The starting design was an 83-residue minibinder, modelled against a thioredoxin from Gammaproteobacteria. All structures and outcomes here came from computation, and none from experiment.

Target: MHLVCSHCGAINRSPDDKDISAAKCGKCQEPIYSNSPIDLNDNTFYRYIEKNDLPVIVDFWASWCGPCKAMAPTFEKVASESDSILFAKVNTENAPSVSADAVIRSIPTLIFFHKGREIDRISGGLGEMQLKQWIMQSISKLGE

Starting binder: QRLTEDEFRRRFRRFLERIFERYLERFLEGGGEDDDFDFRGFFRSQMLIMYAAFRRGRIDDEEKLERFEEQLEDQLDYEIRRR

Here is the predicted structure of the unmutated complex.
């Protein structure tokens, strides 16, 4: 499978049956996979969403958004517990083009992506159980 | 009817002025001094997103512009009310 390095953006090939948590980027030698959500902006978003073979969940947020900041620890925790889904966040203050293209009108908004295609979205602050449930629902839509 | 760039800029300016006026009105109703809402950040980010949406063709007529305006007003009201 192909994975985008979380540090330099290089595309790396990894065997499908290999534990990706220990894999290092062939270009920059940093770990490819991150246990915490990575920051994306207008310059890095599309490569990450389109070139990763794993699904990517993106949290669209802003520093002025109280509910966004309240949800951030939950998003971080769920990301740290996953090994089959990539987690990212987009500060809409720094990514106006991405936010416009995704038609982000209210935040927080979570979008589940796979190979550049939006699979599902949900808006509003979520608790841990709601977030996990939404993730499972989004995964089931991949199989349909 | 399609929006020209001049029409968009004129309506956009008027909309941002309305948003500022609404914020100020609610701020004064709340006593005026304990405001931890980052209105400047909100204002700046919405200005950038709406302009990007226009340039990328996501807002190309008055009806679509009105929908963006309404959603942004609702977000502002939500943030103010949470306090």
């Amino acid at each position: 499978m192909h994975l985008v390095c979380s540090h330099c953006g290089a595309i790396n090939r990894s065997p499908d049956d290999k534990d990706i948590s220990a894999a290092k980027c062939g270009k920059c030698q940093e770990p490819i996979y991150s246990n915490s959500p990575i920051d994306l902006n207008d310059n890095t978003f599309y490569r990450y969403i389109e070139k990763n073979d794993l699904p990517v969940i993106v949290d669209f947020w802003a520093s002025w958004c109280g509910p966004c900041k309240a949800m951030a620890p939950t998003f971080e925790k769920v990301a740290s517990e996953s090994d089959s889904i990539l987690f990212a966040k987009v500060n809409t203050e720094n990514a106006p083009s991405v936010s416009a293209d995704a038609v982000i009108r209210s935040i927080p908004t979570l979008i589940f992506f796979h190979k550049g295609r939006e699979i599902d979205r949900i808006s509003g602050g979520l608790g841990e159980m709601q977030l996990k449930q939404w993730i499972m629902q989004s995964i089931s839509k991949l199989g349909e | 009817q399609r929006l020209t760039e001049d029409e968009f800029r004129r309506r956009f300016r008027r909309f941002l002025e309305r948003i500022f006026e609404r914020y100020l009105e609610r701020f004064l109703e709340g006593g005026g001094e304990d405001d931890d809402f980052d209105f400047r950040g909100f204002f700046r980010s919405q200005m950038l997103i709406m302009y990007a949406a226009f340039r990328r063709g996501r807002i190309d007529d008055e009806e679509k512009l009105e929908r963006f305006e309404e959603q942004l007003e609702d977000q502002l009201d939500y943030e103010i009310r949470r306090r």

The binder sat on its second and third helices and nearby loops. Its Phe37, Phe42, Ser45, Gln75 and Glu79 gathered around the target's Trp64. Helix 2 continued across the target's Pro96 and Ala100, and the binder's Arg56 and Arg58 formed salt bridges with target Asp101. Helix 3 stretched from the target's Val103 and Arg105 to its Pro67, making hydrogen bonds to target backbone along the way. This design was our current lead at the outset.

## Candidate 1: position 75

Gln75His, compared with the current lead, was predicted to reduce affinity. In helix 3, the glutamine had rested against the target's Trp64 and hydrogen-bonded to the backbone of Ile107. A rigid imidazole may not reproduce that flexible amide's reach, though the candidate could not be placed reliably.

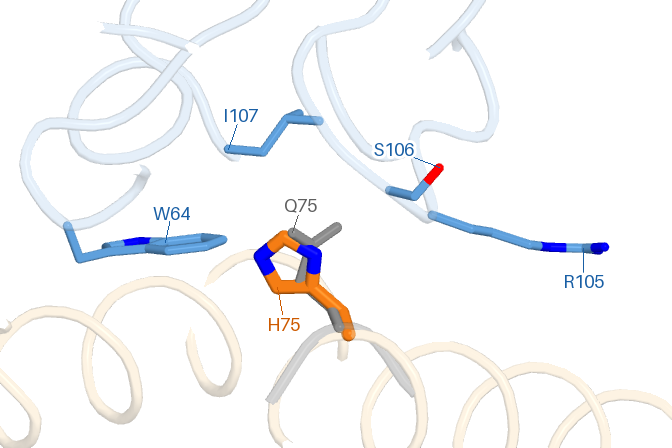
Gln75His laid onto the earlier pose near target Trp64 and Ile107, with the old side chain gray, the new one orange and target residues blue. Each close-up shows one of several predicted models, with close polar atoms joined by dashes; the text goes by what most predictions agree on, which may be fewer bonds.

## Candidate 2: positions 41 and 77

Gly41Ala with Asp77Glu yielded a looser predicted binder. Gly41, in helix 2, had only grazed the target's Trp64 and Glu93, while Asp77, in helix 3, had no lasting contact. An added methyl might crowd the interface, but the pose was uncertain and neither edit was tested alone.

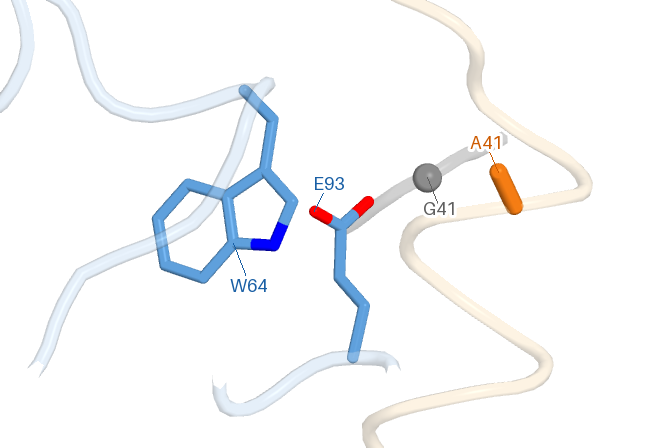
Gly41Ala beside target Trp64 and Glu93.

## Candidate 3: positions 37 and 53

With Phe37Asp and Ala53Val, the binder was expected to bind less readily. The loop residue Phe37 had lain against target Trp64, and Ala53, in helix 2, against target Ala100. No dependable pose emerged. Trading an aromatic ring for a charge could have hurt, as could adding bulk between two small residues.

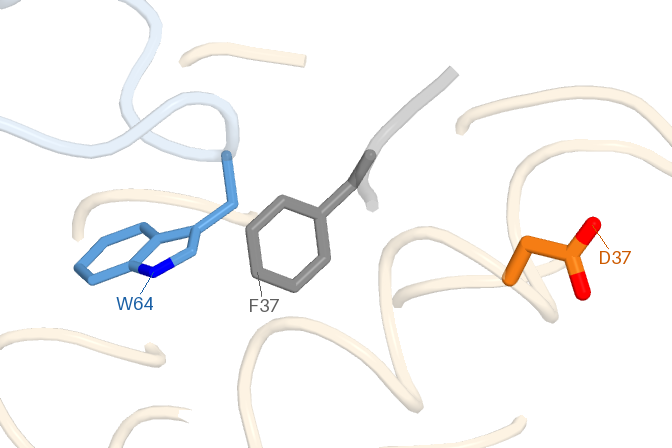
Phe37Asp laid onto the earlier pose beside target Trp64.

## Candidate 4: positions 49 and 52

The candidate with Ile49Ala and Ala52Val was a weaker predicted hit. Both helix 2 residues had touched the target's Pro96, with Ile49 also reaching Ser99. Shrinking one and enlarging the other perhaps spoiled the nonpolar fit, although the modelled complex was too doubtful to show it.

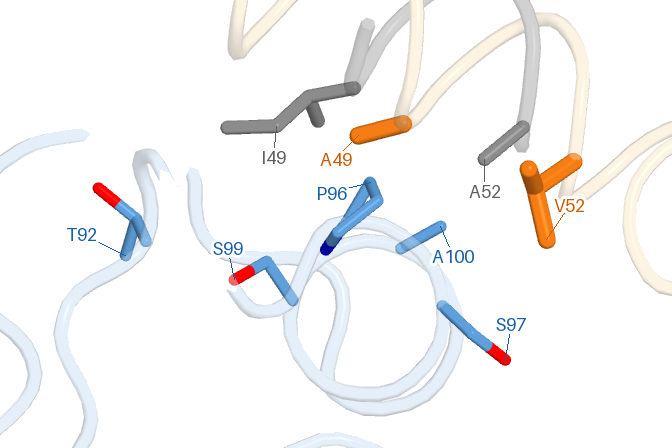
Ile49Ala and Ala52Val near target Pro96, Ser99 and Ala100.

## Candidate 5: positions 48 and 78

Leu48Ile plus Tyr78Phe pushed predicted binding downward. Leu48, in helix 2, had met target Pro96, and Tyr78, in helix 3, target Pro67. These were conservative edits, moving a branch and removing a hydroxyl, yet the placement became uncertain. The contacts offered no clear explanation.

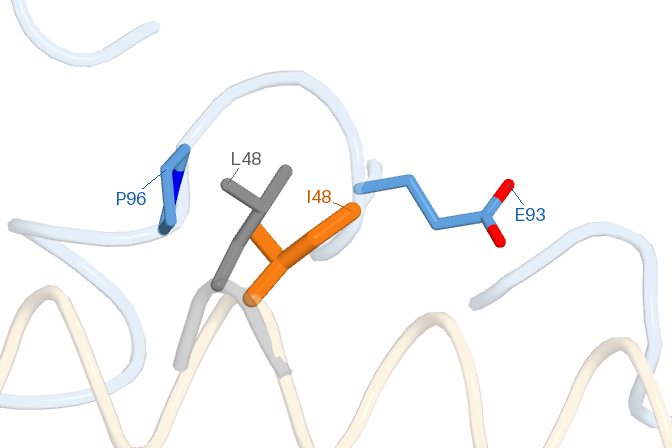
Leu48Ile near target Glu93 and Pro96.

## Candidate 6: positions 37 and 68

Adding Phe37Glu and Phe68His was expected to make binding weaker. Phe37 had covered part of the target's Trp64, and Phe68, in helix 3, had leaned on Val103 and Arg105. Both replacements were more polar, so lost hydrophobic packing was plausible, but we had no trustworthy pose and could not divide the blame.

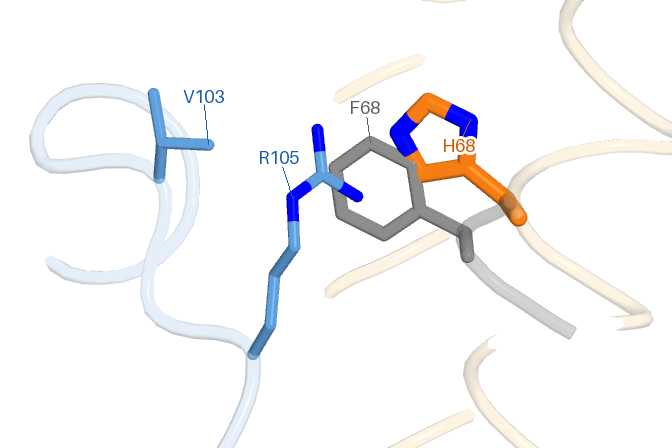
Phe68His beside target Val103 and Arg105.

## Candidate 7: position 38

Asp38Trp was predicted to lower affinity. This loop aspartate had touched the target's Trp64 while sitting near the like-charged Glu93. Removing that charge might seem helpful, but the candidate found no convincing placement. Perhaps an indole was too bulky here.

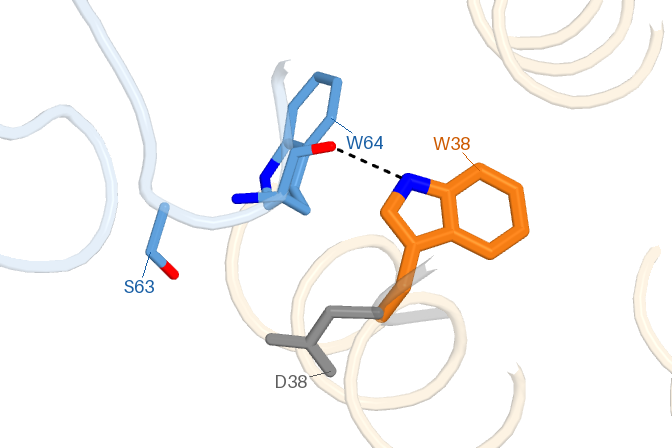
Asp38Trp near target Ser63 and Trp64.

## Candidate 8: position 79

Glu79Asp gave a looser binder in the predictions. From helix 3, the glutamate had contacted the target's Trp64 and Cys65 and hydrogen-bonded to the backbone of Gly66. Aspartate keeps the charge but is one methylene shorter, so reach probably mattered, although the new pose was unreliable.

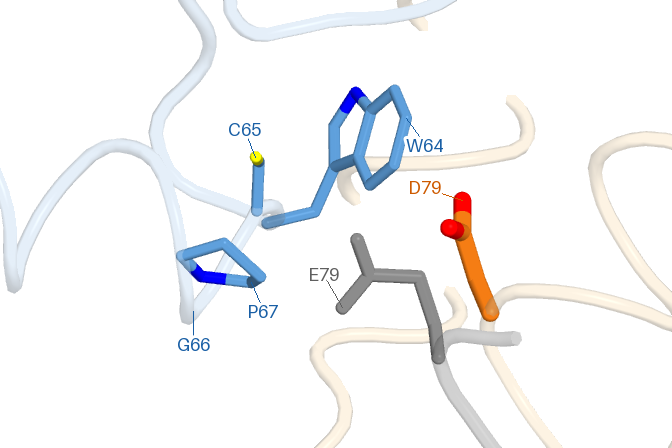
Glu79Asp beside target Trp64, Cys65, Gly66 and Pro67.

## Candidate 9: positions 37 and 75

Carrying Phe37Trp and Gln75Asn, the binder was predicted to engage the target less readily. Both original residues had bordered target Trp64. The larger ring may have fitted poorly, or the shorter amide may have fallen short of the Ile107 backbone. The uncertain model left both possibilities open.

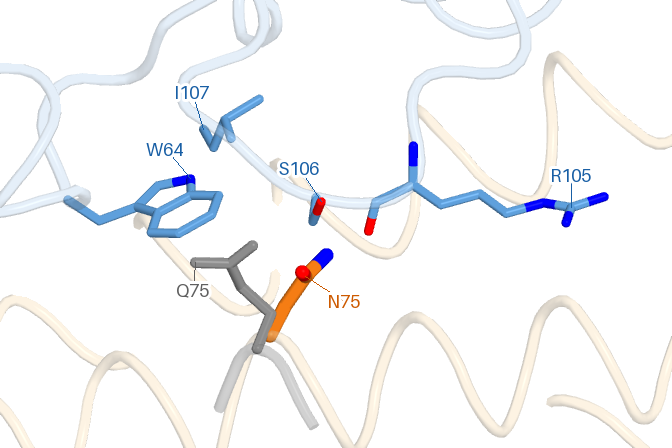
Gln75Asn laid onto the earlier pose near target Trp64 and Ile107.

## Candidate 10: position 72

The binder with Leu72Tyr was a far stronger predicted hit than the current lead. In helix 3, the leucine had scarcely reached the target's Arg105, whereas the tyrosine settled against it. An aromatic face suits arginine's flat, charged end and its aliphatic stem, which plausibly explained the gain. The binder's Arg67 also came into contact with Arg105, and its Arg58 with Val103. This candidate became the current lead.

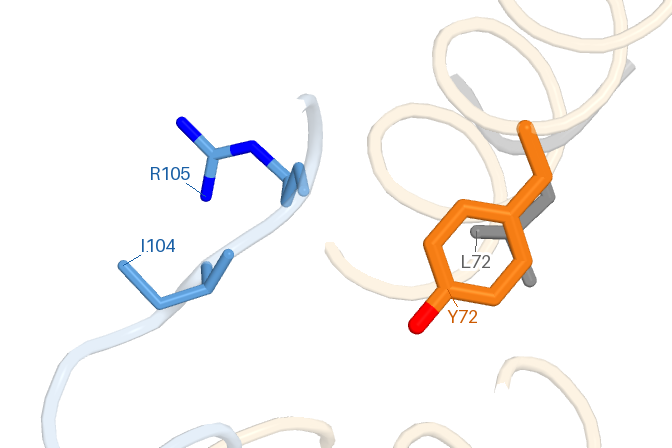
Leu72Tyr beside target Ile104 and Arg105.

## Candidate 11: positions 56 and 71

Arg56Tyr with Gln71Tyr drove predicted binding sharply downward. Arg56, in helix 2, had touched target Ser97 and formed a salt bridge with Asp101, which tyrosine cannot supply. Gln71, in helix 3, had adjoined target Arg105, where another ring may have caused crowding. With no secure pose, either edit remained suspect.

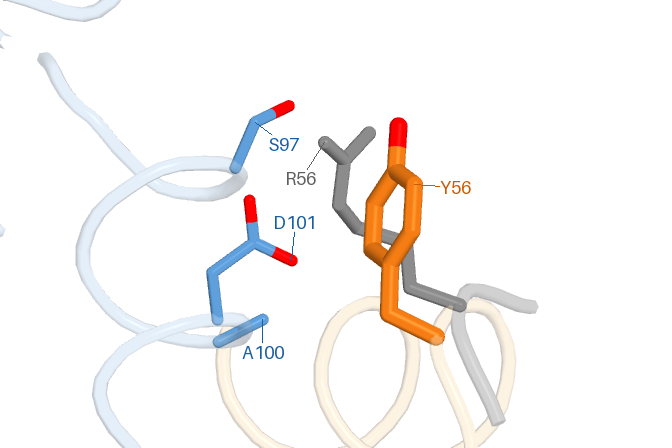
Arg56Tyr laid onto the earlier pose near target Ser97, Ala100 and Asp101.

## Candidate 12: positions 21 and 58

Adding Glu21Arg and Arg58Lys was expected to make binding tighter. Position 21, in helix 1, made no steady contact before or after. In the loop, Lys58 kept the positive charge and the packing against target Asp101 and Val103, but lacked the arginine's hydrogen bond to the Asp101 backbone. The contacts therefore did not explain the gain. Both edits were carried into the current lead.

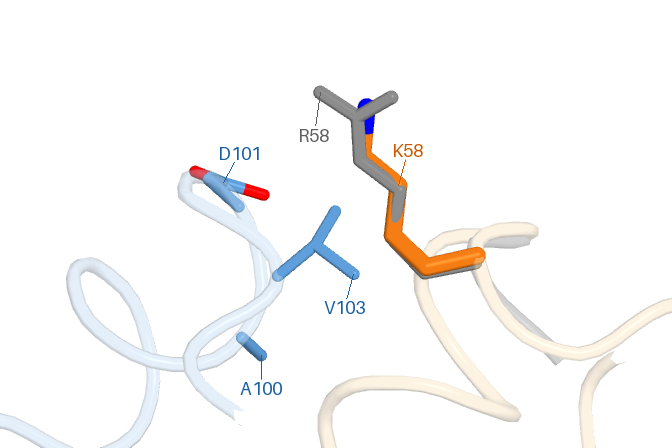
Arg58Lys near target Ala100, Asp101 and Val103.

## Candidate 13: positions 58 and 75

Lys58Val and Gln75Phe together were predicted to reduce affinity greatly. Valine removed a long, positive side chain from beside the target's Asp101 and Val103. Phenylalanine had no way to make the glutamine's hydrogen bond to the Ile107 backbone. Either could have contributed, and the complex could not be modelled with confidence.

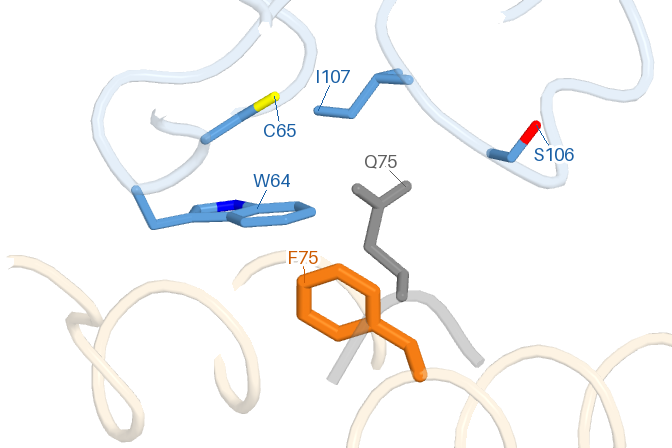
Gln75Phe near target Trp64, Cys65 and Ile107.

## Candidate 14: position 45

Ser45Thr yielded a binder predicted to be about equivalent to the current lead. In that lead, the helix 2 serine had rested on target Glu93. Threonine kept this contact, touched Trp64 and Thr92, and hydrogen-bonded to Trp64, as serine had in the starting design. Either small hydroxyl residue seemed to suit the spot, and Ser45 stayed.

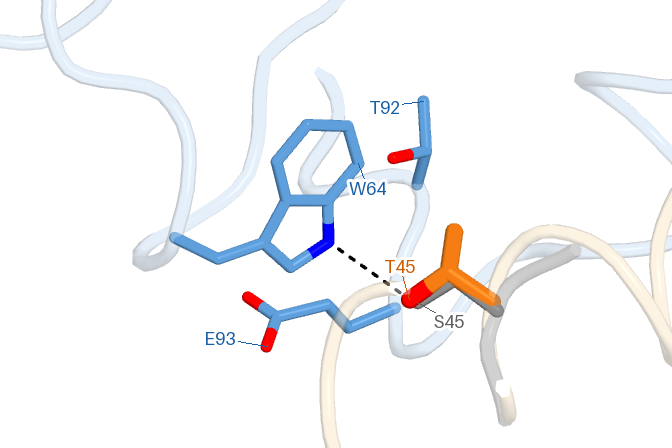
Ser45Thr among target Trp64, Thr92 and Glu93.

## Candidate 15: positions 42 and 68

With Phe42Trp and Phe68Glu, the binder was expected to bind far less readily. Phe42, in helix 2, had pressed against target Trp64, and Phe68 against Val103 and Arg105. Glutamate might in principle pair with that arginine, but no credible pose appeared. Losing the ring at 68, enlarging the one at 42, or both may have been costly.

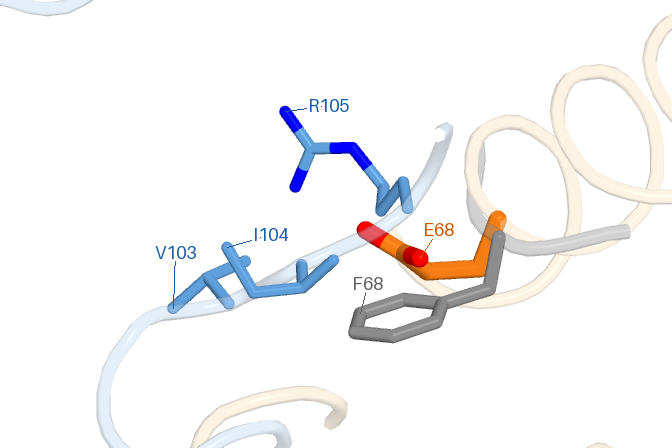
Phe68Glu laid onto the earlier pose near target Val103, Ile104 and Arg105.

## Candidate 16: positions 71 and 83

The candidate with Gln71Ala and Arg83Gln was a stronger predicted hit. Alanine still touched the target's Arg105, while position 83, at the binder's C-terminus, stayed without a steady contact. Elsewhere, the binder's Gln46 came to rest on target Trp64. A smaller residue at 71 may have let the surfaces settle together, but neither edit was isolated. Both joined the current lead.

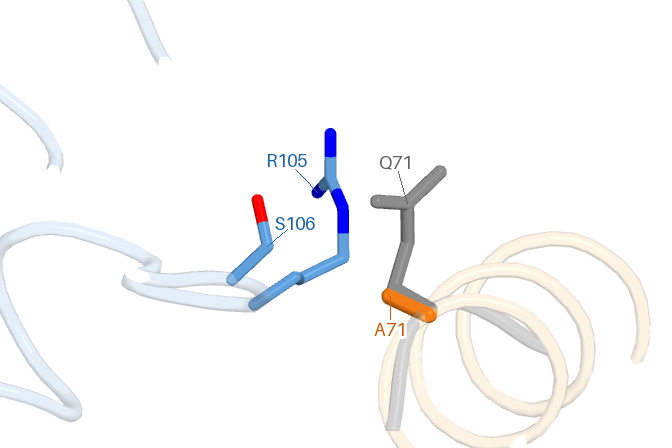
Gln71Ala beside target Arg105 and Ser106.

## Candidate 17: positions 33 and 75

Glu33Leu with Gln75His moved predicted binding downward. The loop position 33 had no regular contact in either form. His75 still touched target Trp64 but lost both the packing and the backbone hydrogen bond at Ile107. The binder's Glu79 also lost its packing on Trp64 and Cys65, and a contact gained between binder Arg56 and target Ser97 apparently did not compensate.

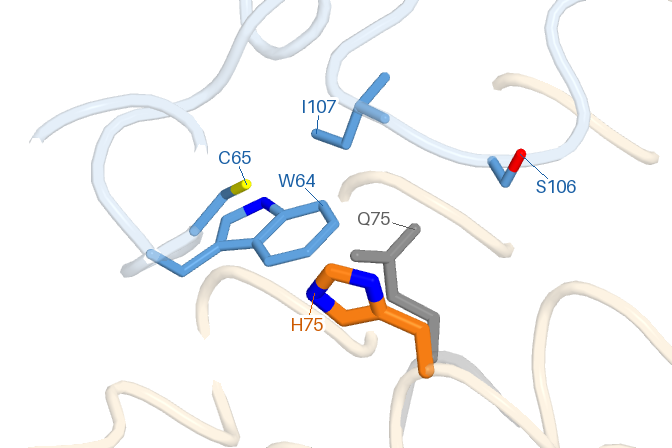
Gln75His near target Trp64, Cys65 and Ile107.

## Candidate 18: position 75

Adding Gln75His alone to the current lead was expected to make binding weaker. Again histidine kept Trp64 and let go of Ile107, and again the binder's Glu79 lost its packing on Trp64 and Cys65. Binder Arg67 also sat near the like-charged target Arg105. Histidine was thus enough to cause a predicted loss without Glu33Leu, suggesting that Gln75 also helped seat the next turn of its helix.

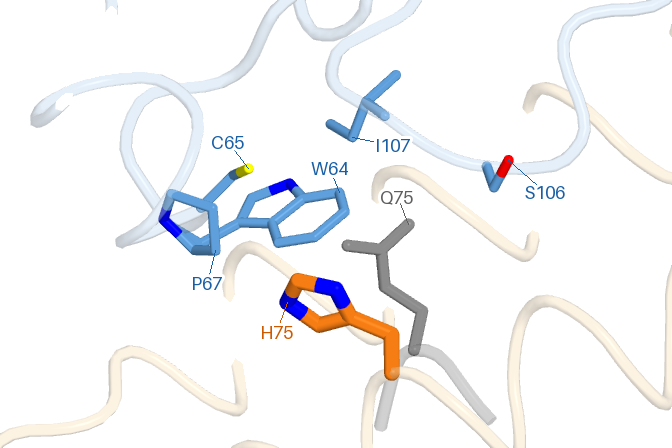
Gln75His near target Trp64, Cys65, Pro67 and Ile107.

## What the predictions favored

The best design overall was candidate 16, carrying Glu21Arg, Arg58Lys, Gln71Ala, Leu72Tyr and Arg83Gln. Its interface was modelled confidently, and its predicted binding was far better than at the start.

Final binder: QRLTEDEFRRRFRRFLERIFRRYLERFLEGGGEDDDFDFRGFFRSQMLIMYAAFRRGKIDDEEKLERFEEAYEDQLDYEIRRQ

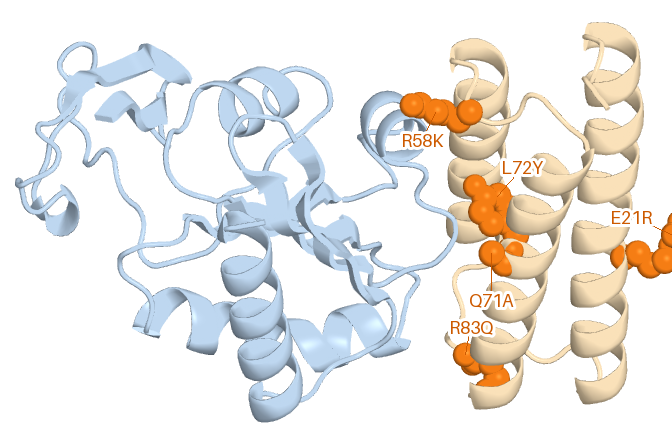
The final complex, with the target pale blue, the binder pale orange and side chains that differ from the start as orange spheres.

The predictions most clearly favored an aromatic residue, tyrosine, at binder position 72 against the target's Arg105. They also favored keeping Gln75 and Glu79, polar side chains long enough to reach the target backbone at Ile107 and Gly66. Serine or threonine served at 45.

The remaining preferences were less certain, because they came from paired edits. The favored design had Phe37 and Phe42 against target Trp64, Phe68 and a small Ala71 by Arg105, Ile49 on Pro96, Ala53 on Ala100 and Tyr78 on Pro67. It kept positive side chains, Arg56 and Lys58, beside the target's Asp101.

The predictions argued against histidine at 75, a shorter acid at 79 and tryptophan at 38. More tentatively, they disfavored other replacements for Gln75, polar or larger substitutes for those phenylalanines, and removing the positive charges facing Asp101.